Interviewer: The target is a DUF2789 family protein from Gammaproteobacteria: MLHACKPVCSPSQYPGLPPALFEQLGLPAGAADIEYFIANHRLADGEHLHEAEFWTPQQAGFLRDGLAEDANWADAIDELNVRLSA

The starting nanobody, numbered sequentially, is: QVQLQESGGGLVQAGGSLRLSCAASGSIISGNLTGWYRQAPGKEREFVATILRSGRLVYADSVKGRFTISRDNAKNTVYLQMNSLKPEDTAVYYCAVFVLVSPEHYLHPKYWGQGTQVTVSS

Co-folded model of the target and the binder:
């Protein structure tokens, strides 16, 4: 594979959840991998995205800081939030 | 206290259309994230559609091209236009609002409506 999405692609330019977000989280980023992740992880009612127990501390920090410090990620992080909030 | 009320559900034949509305108490639609979810009998609740902060629209693959989400901030209402309905779209449809938490800018856990039944007969 000669073309990975490096550096990180802008989240706002991807239909659906961007592979770039999953790459930043250190997770498998293929379409099937993303759907598998969504199918197997849910946020509890009353739980903020970054508080979910299935994140590493580094992943939780990125999700929290990506909303505050890098507006490019806010759209993708919000999309992940709503998809996991089912 | 947040209150959400879905309406517009009903019985419709396959191929038909319905428009769902989600009306909120107060002005909680403007500036916040709203989504549609559905739960079919015997299945877990699933994501249907949302409008992101950027204005970008996101749909589940199963409804893409048939459903359209929109909002009217002046009326504090979010809509789901459902076209080309199929029997597998039969479910209780819920709206949810995610309130932005300042100063951290992340979404507060969502508030749910009571749901509206959509039944699509073949």
């Amino acid at each position: 594979m000669l073309h990975a999405c490096k550096p990180v692609c802008s989240p706002s330019q991807y239909p659906g959840l961007p592979p770039a977000l999953f790459e930043q989280l250190g997770l498998p980023a293929g379409a099937a991998d993303i759907e598998y992740f969504i199918a197997n992880h849910r946020l509890a009612d009353g739980e903020h995205l970054h508080e979910a127990e299935f994140w590493t501390p580094q992943q939780a920090g990125f999700l929290r800081d990506g909303l505050a410090e890098d507006a490019n990620w806010a759209d993708a992080i919000d999309e992940l939030n709503v998809r996991l909030s089912a | 206290q947040v209150q959400l009320q879905e309406s517009g559900g009903g019985l419709v034949q396959a191929g038909g259309s319905l428009r769902l509305s989600c009306a909120a108490s107060g002005s909680i639609i403007s500036g916040n994230l709203t989504g549609w979810y559905r739960q079919a009998p015997g299945k877990e609740r699933e994501f249907v559609a949302t409008i992101l902060r950027s204005g970008r629209l996101v749909y589940a693959d199963s409804v893409k091209g048939r459903f359209t989400i929109s909002r009217d901030n002046a009326k504090n209402t979010v809509y789901l236009q459902m076209n080309s309905l199929k029997p597998e779209d039969t479910a209780v449809y819920y709206c949810a609002v995610f309130v932005l938490v300042s100063p951290e800018h992340y979404l507060h856990p969502k508030y749910w409506g009571q749901g509206t039944q959509v039944t699509v007969s073949s």

Designer: All structures and binding effects here are computed predictions, not measurements.

Interviewer: Binder L52, in CDR2, rests against target D75, D78 and E79. Is L52F neutral for binding?

Designer: No, it's predicted to be very detrimental, with no reliable binding mode. The rigid aromatic ring may fit this stretch of helix poorly.

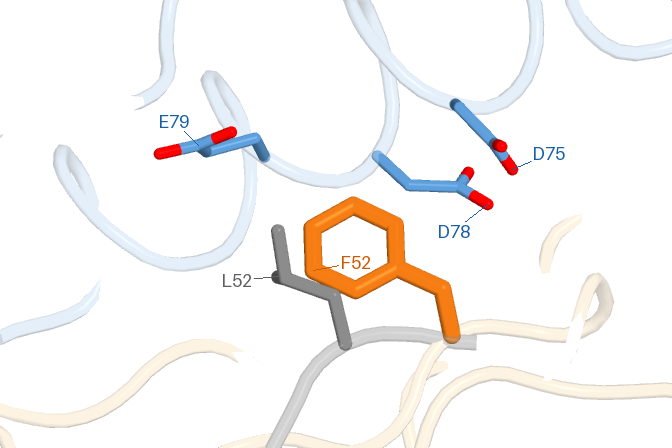
L52F near target D75, D78 and E79, with the old side chain gray, the new one orange and target residues blue. The close-ups each come from a single predicted structure, whose polar contacts are dashed; only those that persist from model to model count as bonds in the text.

Interviewer: Binder R53 forms a salt bridge with target D78, and binder L107 contacts target N81. Is L52R+R53H+L107Y expected to increase affinity?

Designer: No, a large decrease is expected, and the placement is uncertain. Histidine is mostly uncharged and could forfeit the bridge, but the three effects can't be separated.

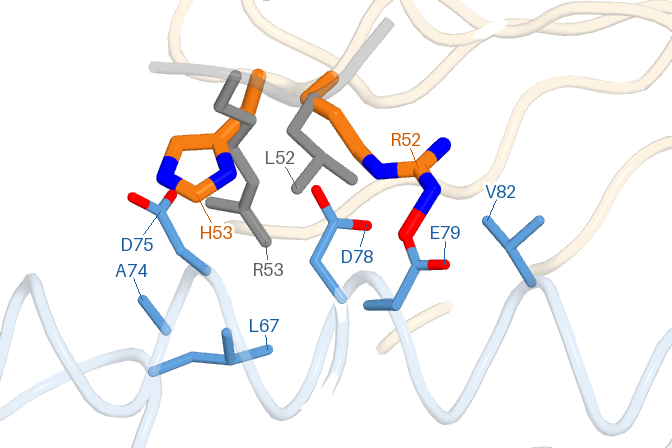
L52R and R53H near target D75, D78 and E79.

Interviewer: Binder L33, in CDR1, touches target D78 and V82. Is the L33K variant a stronger binder than the baseline?

Designer: No, it's predicted to be much weaker, with no dependable docking. Lysine could complement D78, but its long, charged side chain may sit badly beside hydrophobic V82.

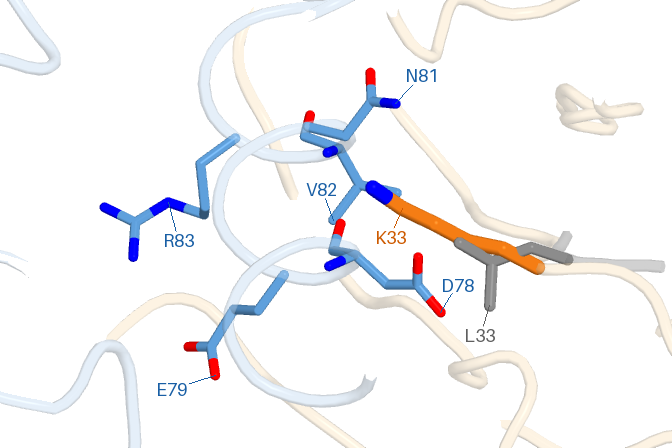
L33K laid onto the earlier pose, near target D78 and V82.

Interviewer: Binder F98, in CDR3, lies against target V82 and S85. Does L52N+F98L strengthen the hold?

Designer: No, modelled binding gets far weaker and the pose is unresolved. Both replacements reduce hydrophobic surface, so either could contribute.

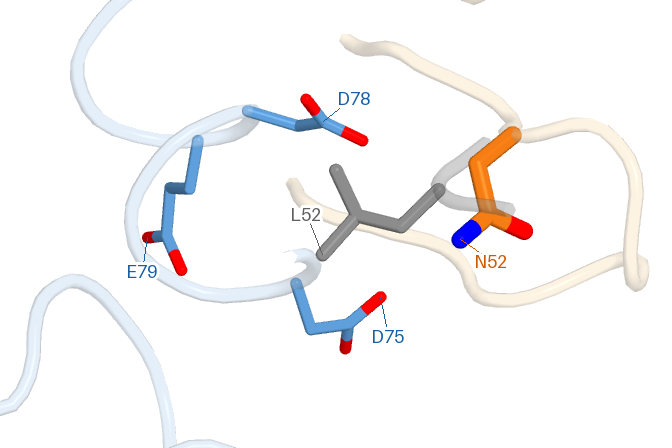
L52N laid onto the earlier pose, near target D75, D78 and E79.

Interviewer: Binder L33 and F98 both touch target V82. How do you rate L33S+F98H?

Designer: Beneficial, most likely, and it becomes the baseline. Binder S33 hydrogen-bonds to target D78, while binder H98 still contacts V82. Binder R53 gains hydrogen bonds to the target's L67 backbone and, through its own backbone, to D78, though binder L52 loses D75. A small hydroxyl plausibly suits the aspartate, but neither replacement can take sole credit.

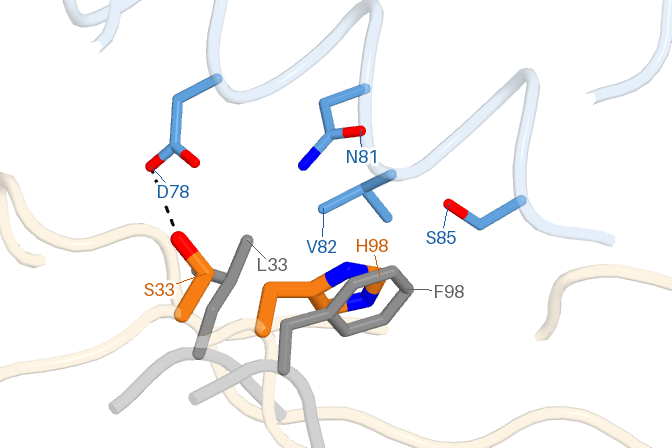
L33S and F98H near target D78, N81, V82 and S85.

Interviewer: Binder S33 now bonds to target D78, binder L52 contacts D78 and E79, and binder Y106 grazes target H48. Is S33T+L52Q+Y106I a neutral change?

Designer: No, the prediction is strongly detrimental. Threonine keeps the D78 bond, but glutamine only brushes the helix and isoleucine finds no lasting partner. Despite new hydrogen bonds elsewhere, binder R56 loses its salt bridge to target D75, and binder H98 loses target V82. A looser grip on the helix may explain it.

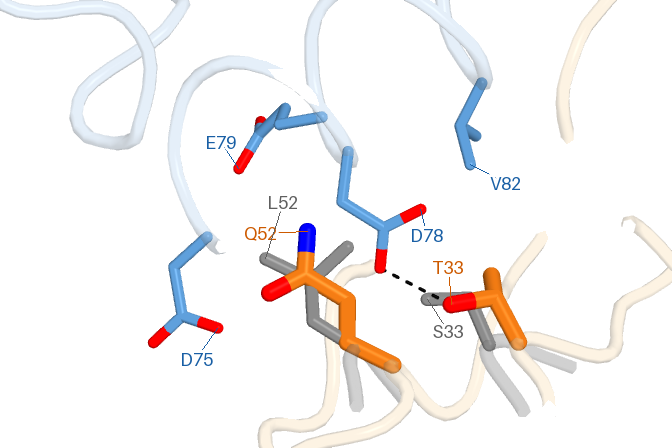
S33T and L52Q near target D75, D78, E79 and V82.

Interviewer: Binder K110, in CDR3, touches and hydrogen-bonds to target S85. Should K110R increase affinity?

Designer: Yes, an increase is expected, making this the baseline. Arginine keeps S85, contacts target L43, and hydrogen-bonds to target N81 and the backbone of A44, D45 and E47. Its guanidinium group offers more donors than lysine's amine, probably letting it engage loop and helix together.

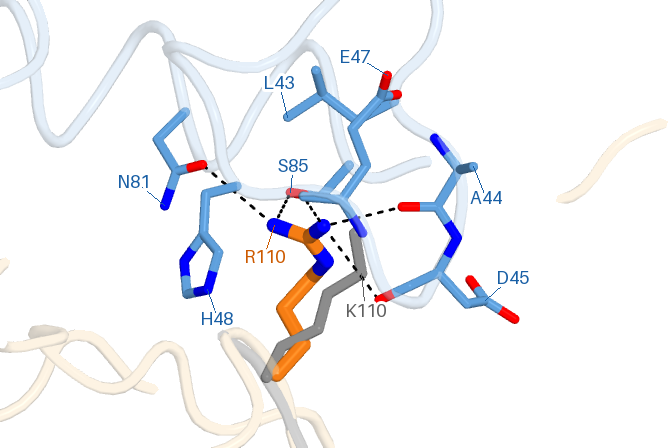
K110R near target L43, A44, D45, E47, N81 and S85.

Interviewer: Besides that arginine network, binder S54 bonds to target D75, and binder P109 lies along target G46, E47 and H48. Is S54K+P109L+R110Q stronger than the baseline?

Designer: No, weaker in the prediction, and the pose shifts. Lysine hardly reaches D75, leucine has no stable contact, and glutamine bonds only to target S85 and the G46 backbone. Binder S33 also loses target D78. The contacts gained elsewhere apparently don't compensate.

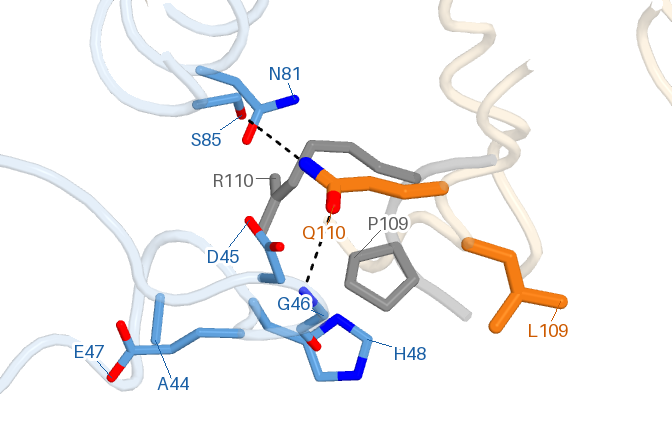
P109L and R110Q near target G46, E47, H48, N81 and S85.

Interviewer: Binder T50 touches target V82, binder V101 touches target H48, and binder R110 spans loop and helix. Does T50N+V101I+R110T strengthen binding?

Designer: No, predicted binding gets weaker. Asparagine retains V82, but isoleucine loses H48 and threonine only skims S85. Threonine is probably too short for arginine's network, though the other replacements may contribute.

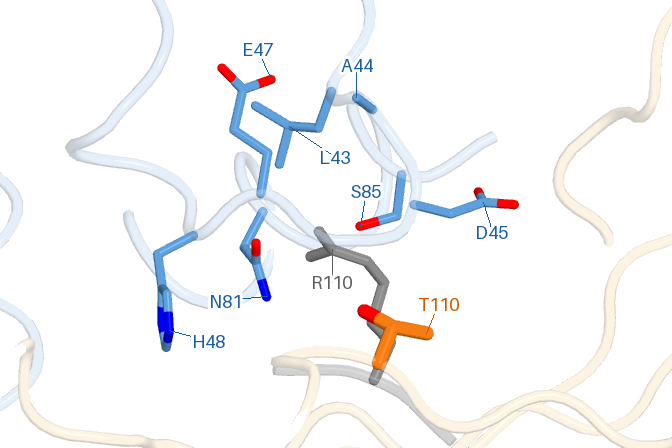
R110T near target A44, D45, E47, N81 and S85.

Interviewer: Binder L52 still contacts target D78 and E79. What's your rating of L52W?

Designer: Very harmful, most likely. No trustworthy complex emerges. As with phenylalanine, a bulky ring may not fit against the helix.

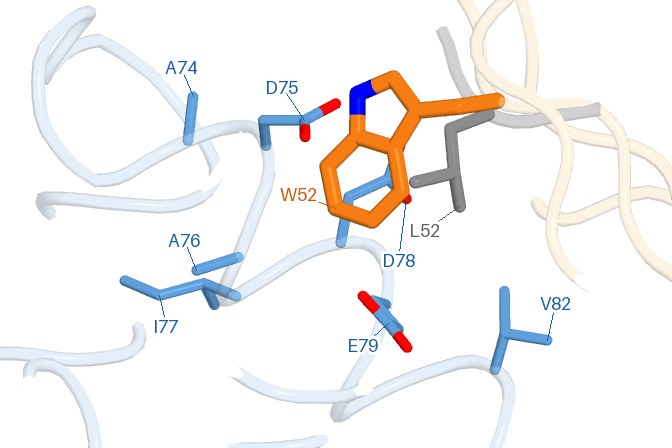
L52W laid onto the earlier pose, near target D75, D78 and E79.

Interviewer: Binder S33 bonds to target D78, and binder P109 lines the target's G46 to H48 loop. Is S33R+P109R neutral?

Designer: No, it's computed to be highly detrimental, with no settled pose. This echoes L33K, suggesting that long cations don't suit position 33, but losing proline's rigidity could also matter.

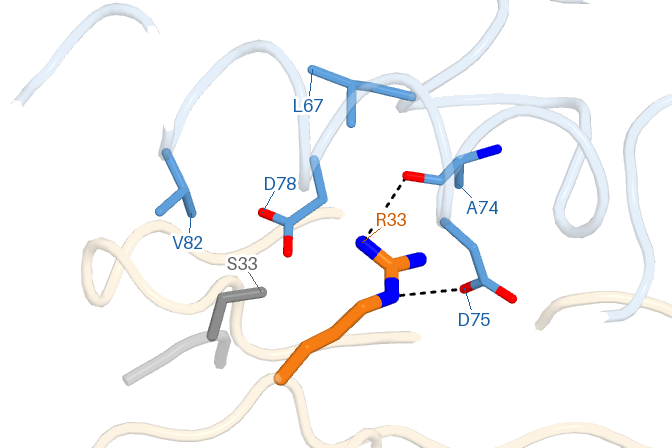
S33R near target D75, D78 and V82.

Interviewer: Around binder L52, R53 forms a salt bridge with target D78, and R56 with target D75 and E79. Is L52Y+R53M+R56L expected to raise affinity?

Designer: No, a steep drop is expected, and the binder can't be placed reliably. Removing two positive charges facing an acidic helix is a plausible cause, as is another ring at 52.

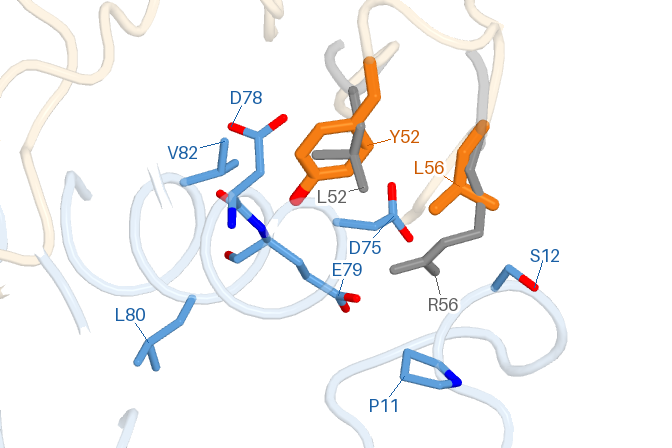
L52Y and R56L laid onto the earlier pose, near target D75, D78 and E79.

Interviewer: Binder T50 contacts target V82, and binder S54 hydrogen-bonds to target D75. Is T50V+S54E the stronger binder?

Designer: No, it's modelled as far weaker. Valine keeps V82, but glutamate brings negative charge close to target D75 and D78. Binder R53 switches its salt bridge from D78 to D75, and binder L52 loses D78. Repulsion is the likely explanation, though it isn't isolated.

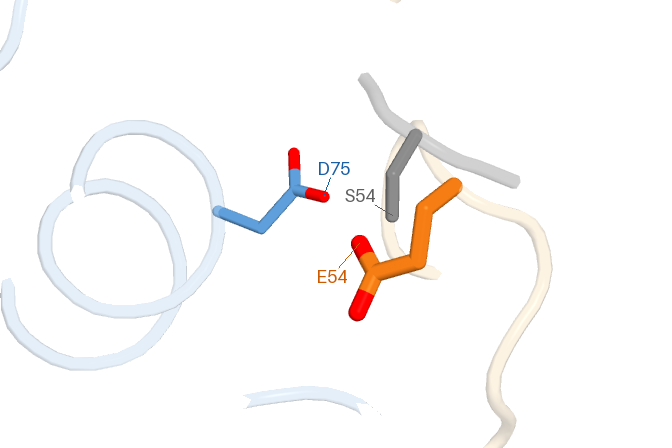
S54E beside target D75.

Interviewer: Does L52T, replacing the leucine against target D78 and E79, tighten the hold?

Designer: No, predicted binding gets much weaker, without a credible pose. Since a smaller residue fares as poorly as the rings, leucine's particular shape and hydrophobicity seem to matter.

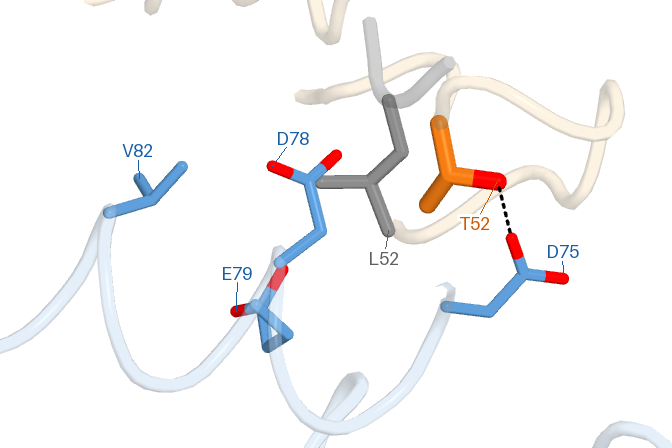
L52T near target D75, D78, E79 and V82.

Interviewer: Binder V101 contacts target H48, binder L107 now only grazes it, and binder H108 has no steady partner. How would you rate V101E+L107R+H108Y?

Designer: Beneficial, most likely, so this is the new baseline. Glutamate keeps H48 and accepts a hydrogen bond from target H50, while binder R45 gains contact with target A86. Neither the new arginine nor the tyrosine holds a persistent contact. The H50 bond could explain the gain, but indirect effects from those two remain possible.

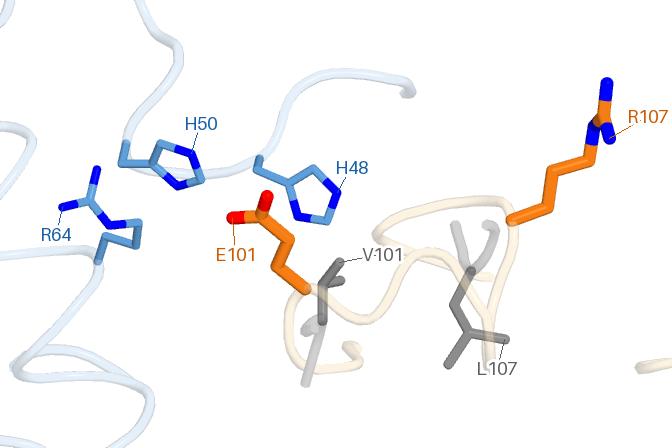
V101E and L107R near target H48, H50 and R64.

Interviewer: Binder R110 now bonds to target N81, S85 and the backbone of A44 and E47. Is R110H neutral?

Designer: No, it's predicted to be detrimental. Histidine keeps only the E47 backbone bond, and binder R45 loses target A86. The shorter side chain probably can't span loop and helix.

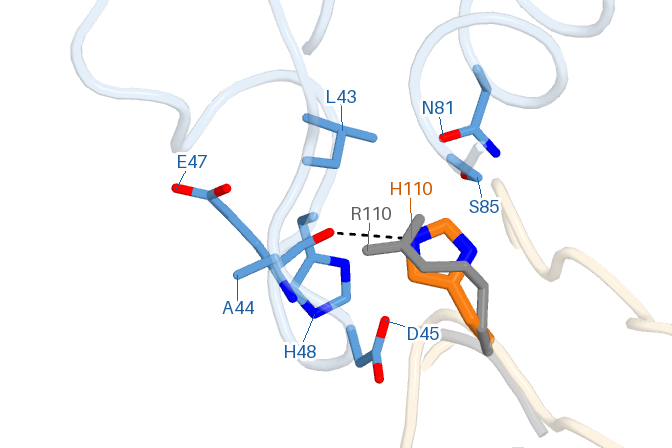
R110H near target A44, E47, N81 and S85.

Interviewer: Which design is best overall?

Designer: The one carrying L33S+F98H+V101E+L107R+H108Y+K110R. Its predicted binding is far better than the starting design's, with a confidently modelled interface.

Its sequence is: QVQLQESGGGLVQAGGSLRLSCAASGSIISGNSTGWYRQAPGKEREFVATILRSGRLVYADSVKGRFTISRDNAKNTVYLQMNSLKPEDTAVYYCAVHVLESPEHYRYPRYWGQGTQVTVSS

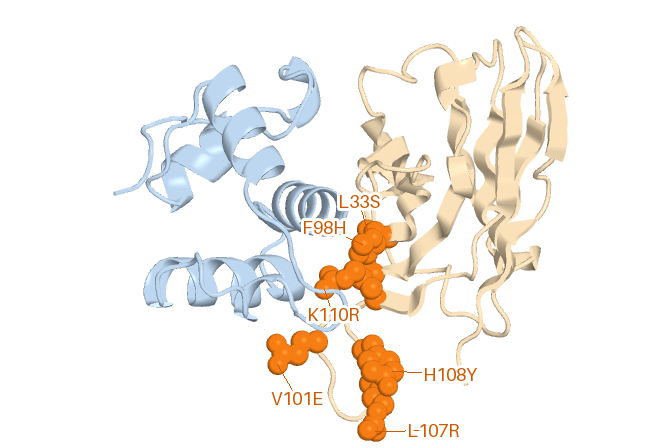
The final complex, with the target pale blue, the binder pale orange and side chains that differ from the start as orange spheres.

Interviewer: What does this target want from a binder?

Designer: The predictions favor positive charges and small hydrogen-bond donors facing the target's acidic D75, D78 and E79: binder R53 and R56 for salt bridges, with serines at 33 and 54. Leucine is preferred at binder 52, where F, W and T each hurt on their own. Binder Y37, F47, T50 and H98 surround target V82, while framework E44 and R45 pair with target R42 and D45.

In CDR3, the clearest preference is arginine at 110, whose reach and multiple donors link the target's loop backbone to N81 and S85. Binder P109 against that loop and E101 accepting a bond from target H50 also look favorable, though neither is isolated. The predictions argue against long cations at binder 33, negative charge at 54, removing the CDR2 arginines and shortening the side chain at 110.